A lone arginine on a loop stood out from an otherwise helical, largely hydrophobic binding site on the target, actin-related protein 2/3 complex subunit 5 of Saccharomyces cerevisiae.

Target sequence: MEADWRRIDIDAFDPESGRLTAADLVPPYETTVTLQELQPRMNQLRSLATSGDSLGAVQLLTTDPPYSADAPTKEQYFKSVLEALTQVRQADIGNVIKNLSDSQRDVLVKYLYKGMSVPQGQKQGGVLLAWLERITQVSGVTPIVHYISDRRTV

Starting minibinder, 67 residues: MSEEERERRREELREEIEELTNIIYFLRGEIEKFKKKGKTRKVRIATLVLELAEAELRLVKEELERL

Computed backbone of the complex, before any changes:
């Protein structure tokens, strides 16, 4: 009888393996997303927001956020995000959120928290809290818990 | 963890402390505004987010002290 060691030999998931921890360290040549690379997306975001495609705009801004960008680039992109969020009619916020995936809602919370942490976003505090209220109505506290546990920053 | 990695983690934690502190002050201000307007539901939600931010701030400060 051959032993079925597949169930026994799950060493690839050994939490004590330094190999996985070492392999998860920042790669030597990680590519940084530049402002120039983001400019087409920022242009598309503005176009969707100003044309009234609120769901399309919010889906775009919550997809593949520039986690690897430097701080000045993240700030410029955030300005475009905040502009788009402020253009969504309050009556539409709930329906937009309902049509986002769980991962898109998690990204949205990251941008709301960023807005609450900086003066530019704090000037739009009413908009930020309207979005936050509706996220909690749709999803409860789950996206906020995910925000706390996720080290990636926007 | 190398000392270089430890120092990068310390800087991340210091930035997070600053961000959370700014969020906490902002939320306290907004809660007072909502209380004056009688927006009971908004007070409850903002207070929940505030309490979570305060708890996270405590945890981040404790981690920084250990590094």

All structures and outcomes here were computed, with verdicts resting on predicted interface scores rather than measured affinities. Each mutant was made from, and compared with, the best design so far, called the parent sequence. Residues are the binder's unless assigned to the target.

## Mutant 1

Phe26 to Gln with Val49 to Tyr gave a far poorer predicted binder. Phe26, on helix 1, had rested against target Met116, Gln122 and Gly125, and Val49, on helix 2, against target Tyr113. The mutant could not be placed reliably, so its contacts explained nothing. The starting design remained the parent sequence.

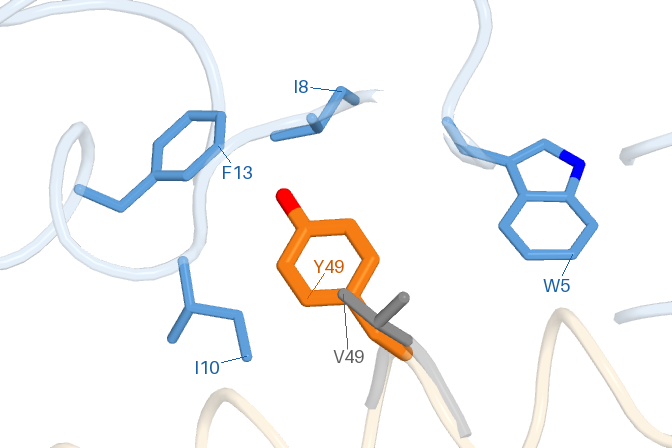
Val49 to Tyr (old side chain gray, new orange), with the old binder laid onto the new pose and target Trp5, Ile8, Ile10 and Phe13 in blue. Throughout, dashed lines are the polar contacts of just the one model drawn; the text goes by what most predictions agree on, which may be fewer bonds.

## Mutant 2

Arg9 to Asp, Glu19 to Asn and Lys42 to His were together far inferior by the score, and were dropped. Asp9 turned a like-charge pairing with target Arg151 into a salt bridge, and Asn19 stayed against target Ser117. However, His42 lost the bridge to target Glu133, and the shifted binder gave up its hydrogen bond to target Ser117 and contacts with target Leu129. These losses probably outweighed the gain.

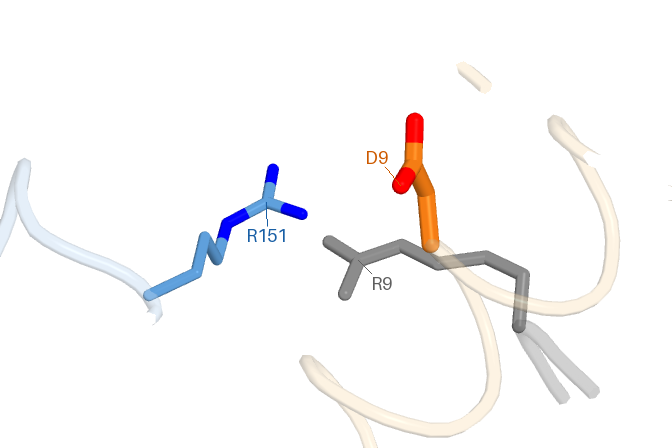
Arg9 to Asp, with target Arg151.

## Mutant 3

Arg9 to Trp and Glu19 to His made a poorer predicted binder, which was discarded. Trp9 lost contact with target Arg151, and His19 only grazed target Ser117, where the glutamate had packed. A new salt bridge from Glu63 to target Arg151 apparently did not compensate.

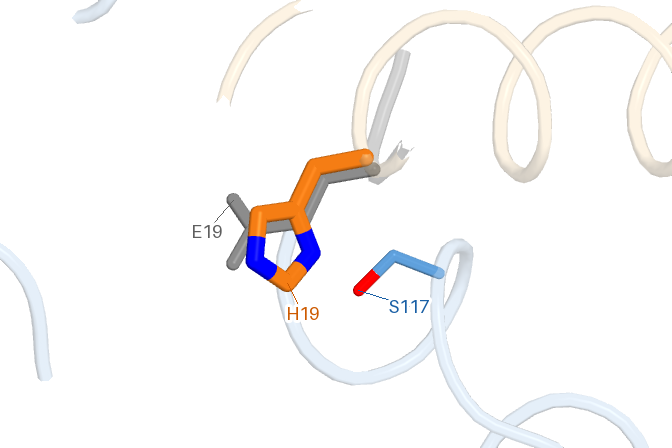
Glu19 to His, with target Ser117.

## Mutant 4

Glu4 to Ala and Arg9 to Val left the score about level. Position 4 stayed off the interface, while Val9 traded target Arg151 for the hydrophobic target Leu20 and Leu25. The pose moved, shedding contacts with target Ser117, Leu129 and Glu133, perhaps an even exchange. Neither edit was kept.

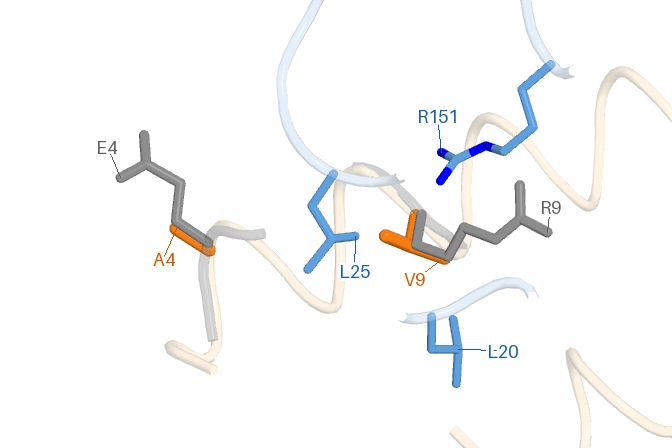
Arg9 to Val and Glu4 to Ala, old binder overlaid on the new pose, with target Leu20, Leu25 and Arg151.

## Mutant 5

Leu52 to Phe and Glu62 to Arg produced a better predicted binder, which became the parent sequence. Leu52 had scarcely reached target Ile144 and Ile148. In a shifted pose, the larger ring lay against both, and against target Val141 and Val145. Position 62 made no lasting contact, so covering this hydrophobic patch was the likelier cause, though neither edit was tested alone.

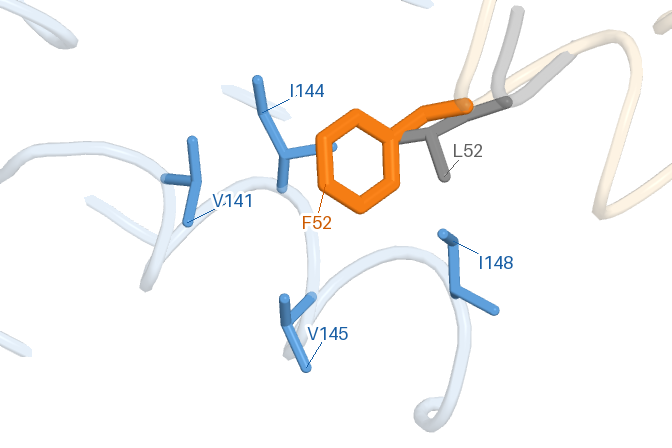
Leu52 to Phe, with target Val141, Ile144, Val145 and Ile148.

## Mutant 6

Arg9 to Val with Glu32 to Ala scored much like the parent sequence, which stood. Val9 left target Arg151 for target Leu25, and position 32 remained outside the interface. Removing the like-charge pairing again brought no evident benefit.

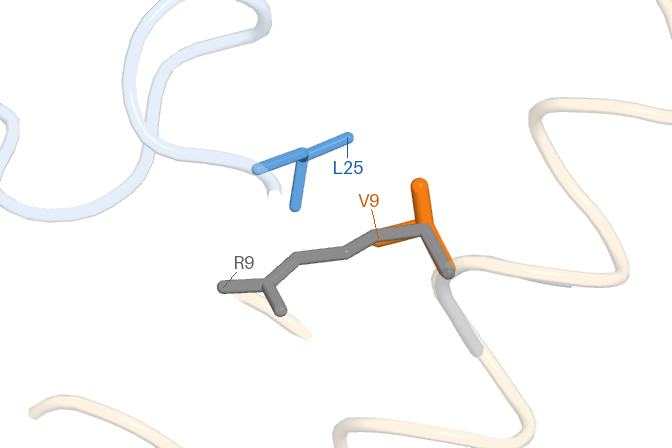
Arg9 to Val, old binder overlaid on the new pose, with target Leu25.

## Mutant 7

Glu4 to Lys, Arg9 to Phe and Ile23 to Phe yielded a much poorer predicted binder, and none was retained. Lys4 made no steady contact, and Phe9 met target Leu20, Leu25 and Arg151. Phe23 touched target Tyr113, Met116 and Ser117 as isoleucine had, but nearby Asn22 lost its hydrogen bond to target Ser117, and Leu27 left target Met116. The ring may have been too bulky there, although its effect was not isolated.

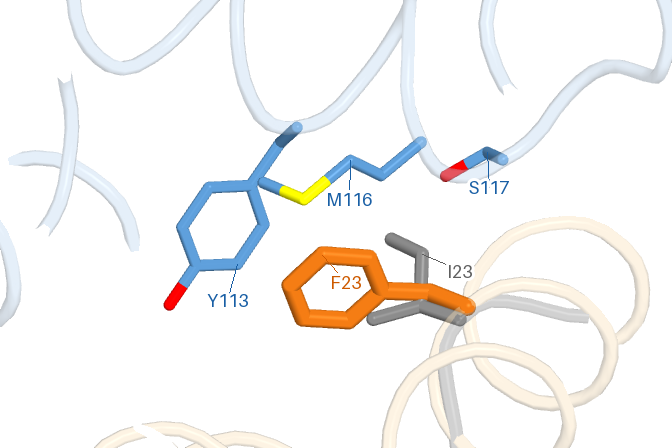
Ile23 to Phe, old binder overlaid on the new pose, with target Tyr113, Met116 and Ser117.

## Mutant 8

With Phe26 to Gln and Phe34 to Met, the design was far inferior by the score and was set aside. Gln26 still met target Met116 and hydrogen-bonded to the backbone of target Gln122, but no longer covered target Gly125. Met34 only brushed target Leu129, where phenylalanine had packed. Glycine leaves a flat spot on a helix that suits a ring, and a polar bond was probably a poor substitute.

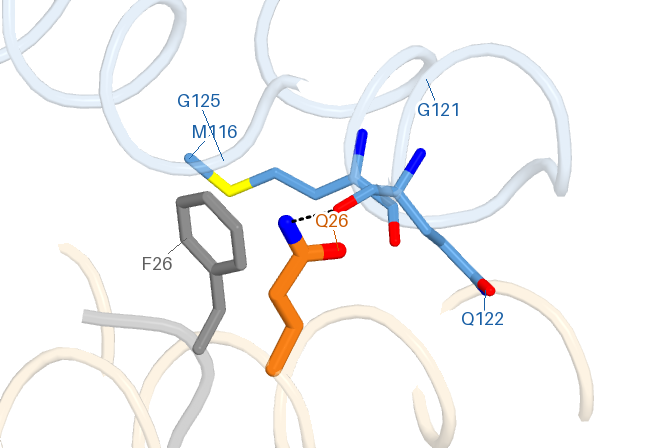
Phe26 to Gln, with target Met116, Gly121, Gln122 and Gly125.

## Mutant 9

Val43 to Ala and Ile45 to Phe proved superior by the score, and both were carried forward. Ile45 had met only target Glu133, whereas Phe45 also spanned target Leu132 and Thr136. Val49 reached target Leu132 too, though some packing was lost elsewhere. With position 43 off the interface, the ring's wider coverage was the plausible, unproven explanation.

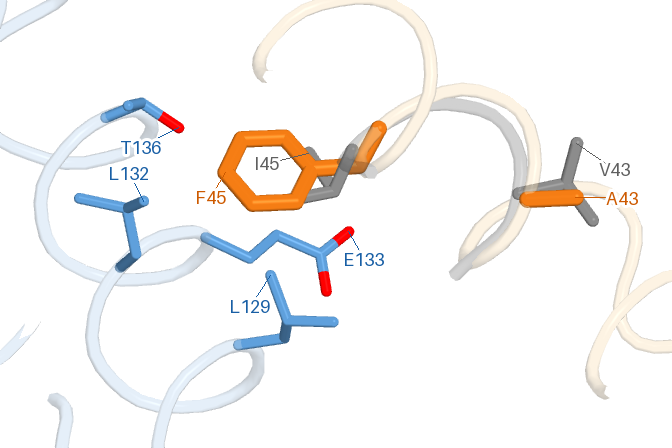
Ile45 to Phe and Val43 to Ala, old binder overlaid on the new pose, with target Leu129, Leu132, Glu133 and Thr136.

## Mutant 10

Ile24 to Val, Glu56 to His and Arg66 to Ala gave a slightly better predicted binder, the new parent sequence. His56 kept the contact with target Ile148 and added target Tyr147, while Val24 and Ala66 had no steady partners. A mostly neutral ring may suit that surface better than a carboxylate, though the edits were not separated. Lys42 lost its bridge to target Glu133.

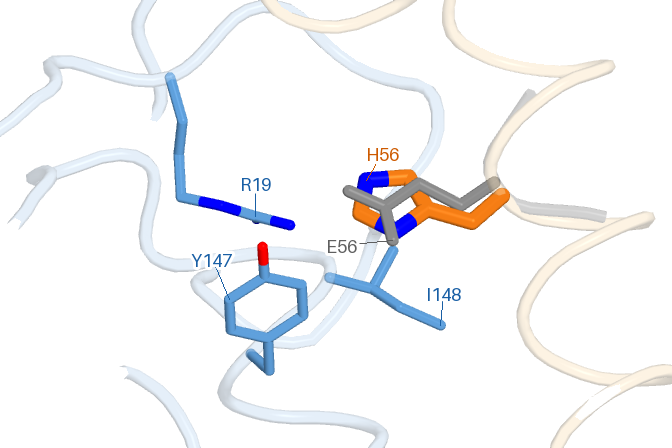
Glu56 to His, with target Arg19, Tyr147 and Ile148.

## Mutant 11

Arg9 to Asp and Arg41 to Glu made no real difference to the score and were not adopted. Asp9 removed the like charge near target Arg151 but hardly touched it, and Glu41 forfeited a salt bridge to target Glu133. New bridges elsewhere may have balanced that loss.

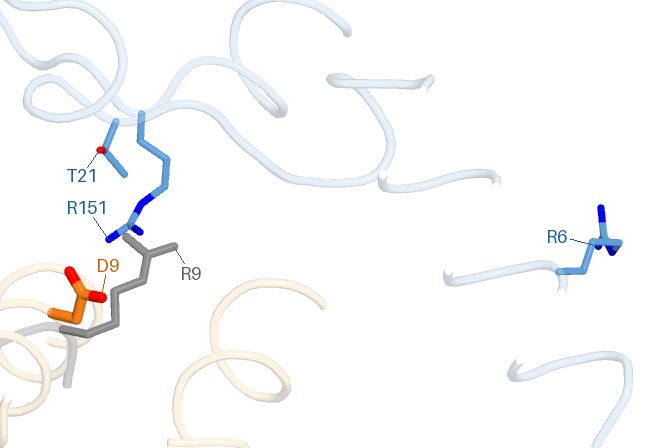
Arg9 to Asp, with target Arg6, Thr21 and Arg151.

## Mutant 12

Ala53 to Ser and Leu59 to Arg gave a comparable predicted binder, so the parent sequence stayed. Ser53 came just within reach of target Tyr113. Arg59 exchanged a glancing contact with target Ile148 for hydrogen bonds to the backbone of target Ile10, Asp11 and Phe13. Lost salt bridges to target Arg151 possibly cancelled the gain.

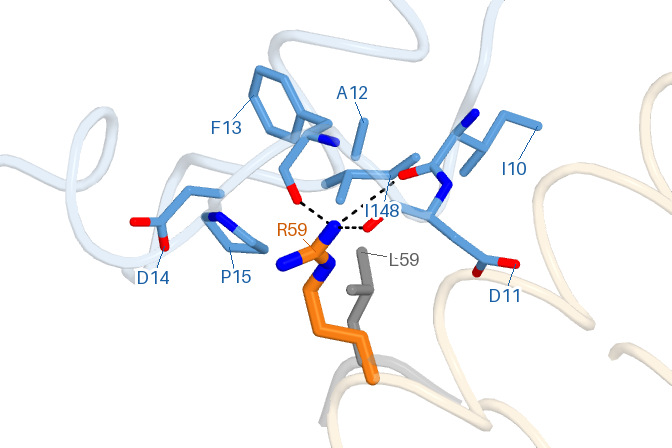
Leu59 to Arg, with target Ile10 through Pro15 and Ile148.

## Mutant 13

After Glu30 to Asn and Arg62 to Tyr, the score was essentially unchanged, and neither edit was kept. Asn30 leaned on target Leu129 as glutamate had, suggesting that this contact needed no charge. Position 62 still had no steady partner.

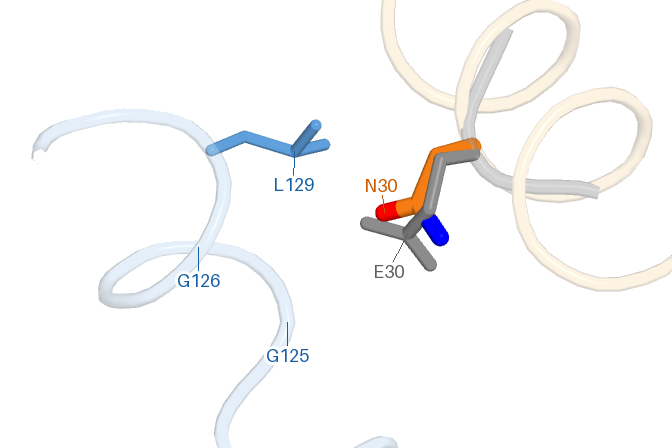
Glu30 to Asn, with target Gly125, Gly126 and Leu129.

## Mutant 14

His56 to Asp, Leu59 to Arg and Ala66 to Arg roughly tied with the parent sequence and did not replace it. Asp56 held target Ile148 but lost target Tyr147. Arg59 formed a salt bridge with target Glu16, at the price of nearing the positive target Arg19, and Arg66 stayed free. These effects may have offset one another.

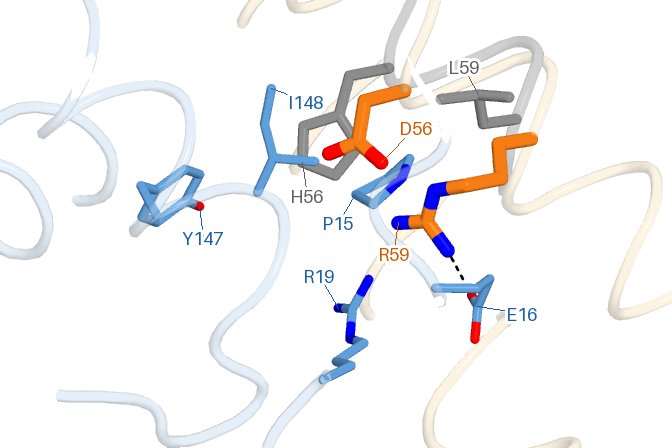
Leu59 to Arg and His56 to Asp, with target Pro15, Glu16, Arg19, Tyr147 and Ile148.

## Mutant 15

Leu48 to Thr with Val49 to Phe was neither superior nor inferior by the score, and was not kept. As the pose shifted, Thr48 left the edge of target Val141 for target Glu2 and Trp5. Phe49 extended beyond target Leu132 to target Tyr113, Met116 and Ile144, but Phe52 lost target Val141. The contacts did not clearly explain why the added packing earned nothing.

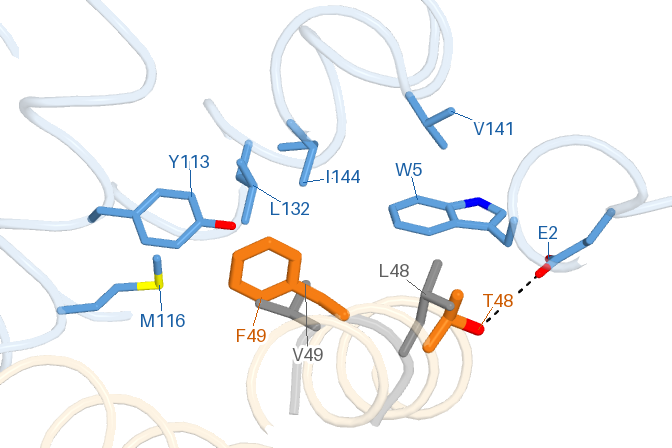
Val49 to Phe and Leu48 to Thr, with target Glu2, Trp5, Tyr113, Met116, Leu132, Val141 and Ile144.

## Mutant 16

Arg9 to Val and Glu51 to Gly scored about the same as the parent sequence, which was retained. Val9 shed the like charge but only skimmed target Leu20, Leu25 and Arg151. Position 51, previously free, faintly touched target Ile10. Such marginal contacts probably mattered little.

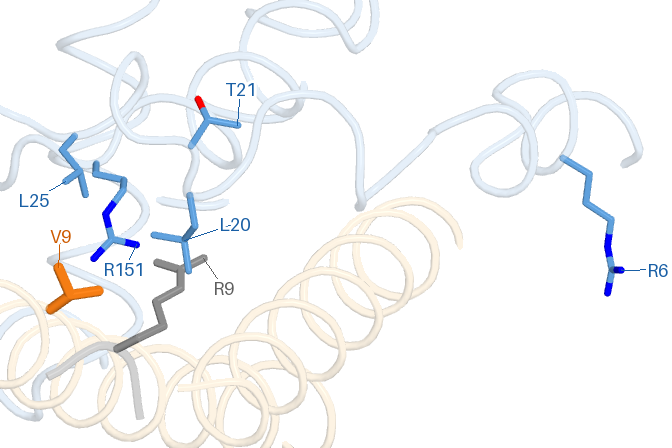
Arg9 to Val, with target Arg6, Leu20, Thr21, Leu25 and Arg151.

## The resulting design

Mutant 10, which included the edits of mutants 5 and 9, was the best overall. It was a far better predicted binder than the start, with a confidently modelled interface.

Final sequence: MSEEERERRREELREEIEELTNIVYFLRGEIEKFKKKGKTRKARFATLVLEFAEAHLRLVKRELEAL

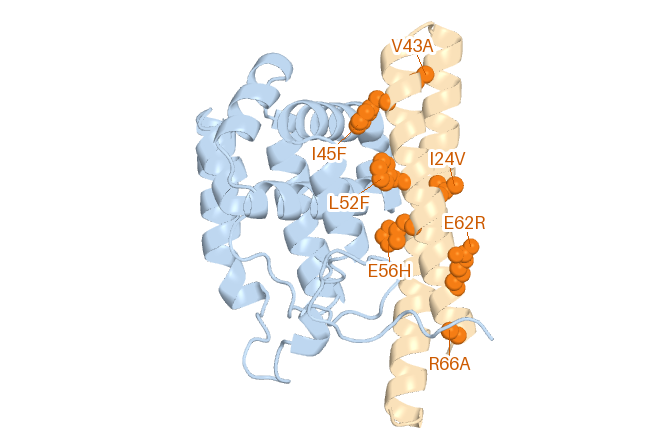
The final complex, target pale blue and binder pale orange, with side chains that differ from the start as orange spheres.

## What the predictions favored

On helix 2, the predictions favored rings over the target's nonpolar surface: Phe45 at target Leu132 and Thr136, Phe52 at target Val141 and Ile144 and, more tentatively, His56 at target Tyr147 and Ile148. Each arrived alongside other edits. Valine sufficed at position 49.

On helix 1, they favored keeping aliphatic Ile23 and aromatic Phe26 around target Met116, Phe34 on target Leu129, and Asn22 hydrogen-bonded to the backbone of target Ser117. Salt bridges linked Arg41 to target Glu133, and binder Glu16 and Glu63 to target Arg151, but these seemed exchangeable.

Extra contacts with the target's N-terminal region brought no net gain, nor did any mutant that replaced Arg9. The changes to avoid, judging from combined edits, were a polar side chain at position 26, a bulky ring at position 23, and anything that loosened helix 1 from target Met116, Ser117 and Leu129.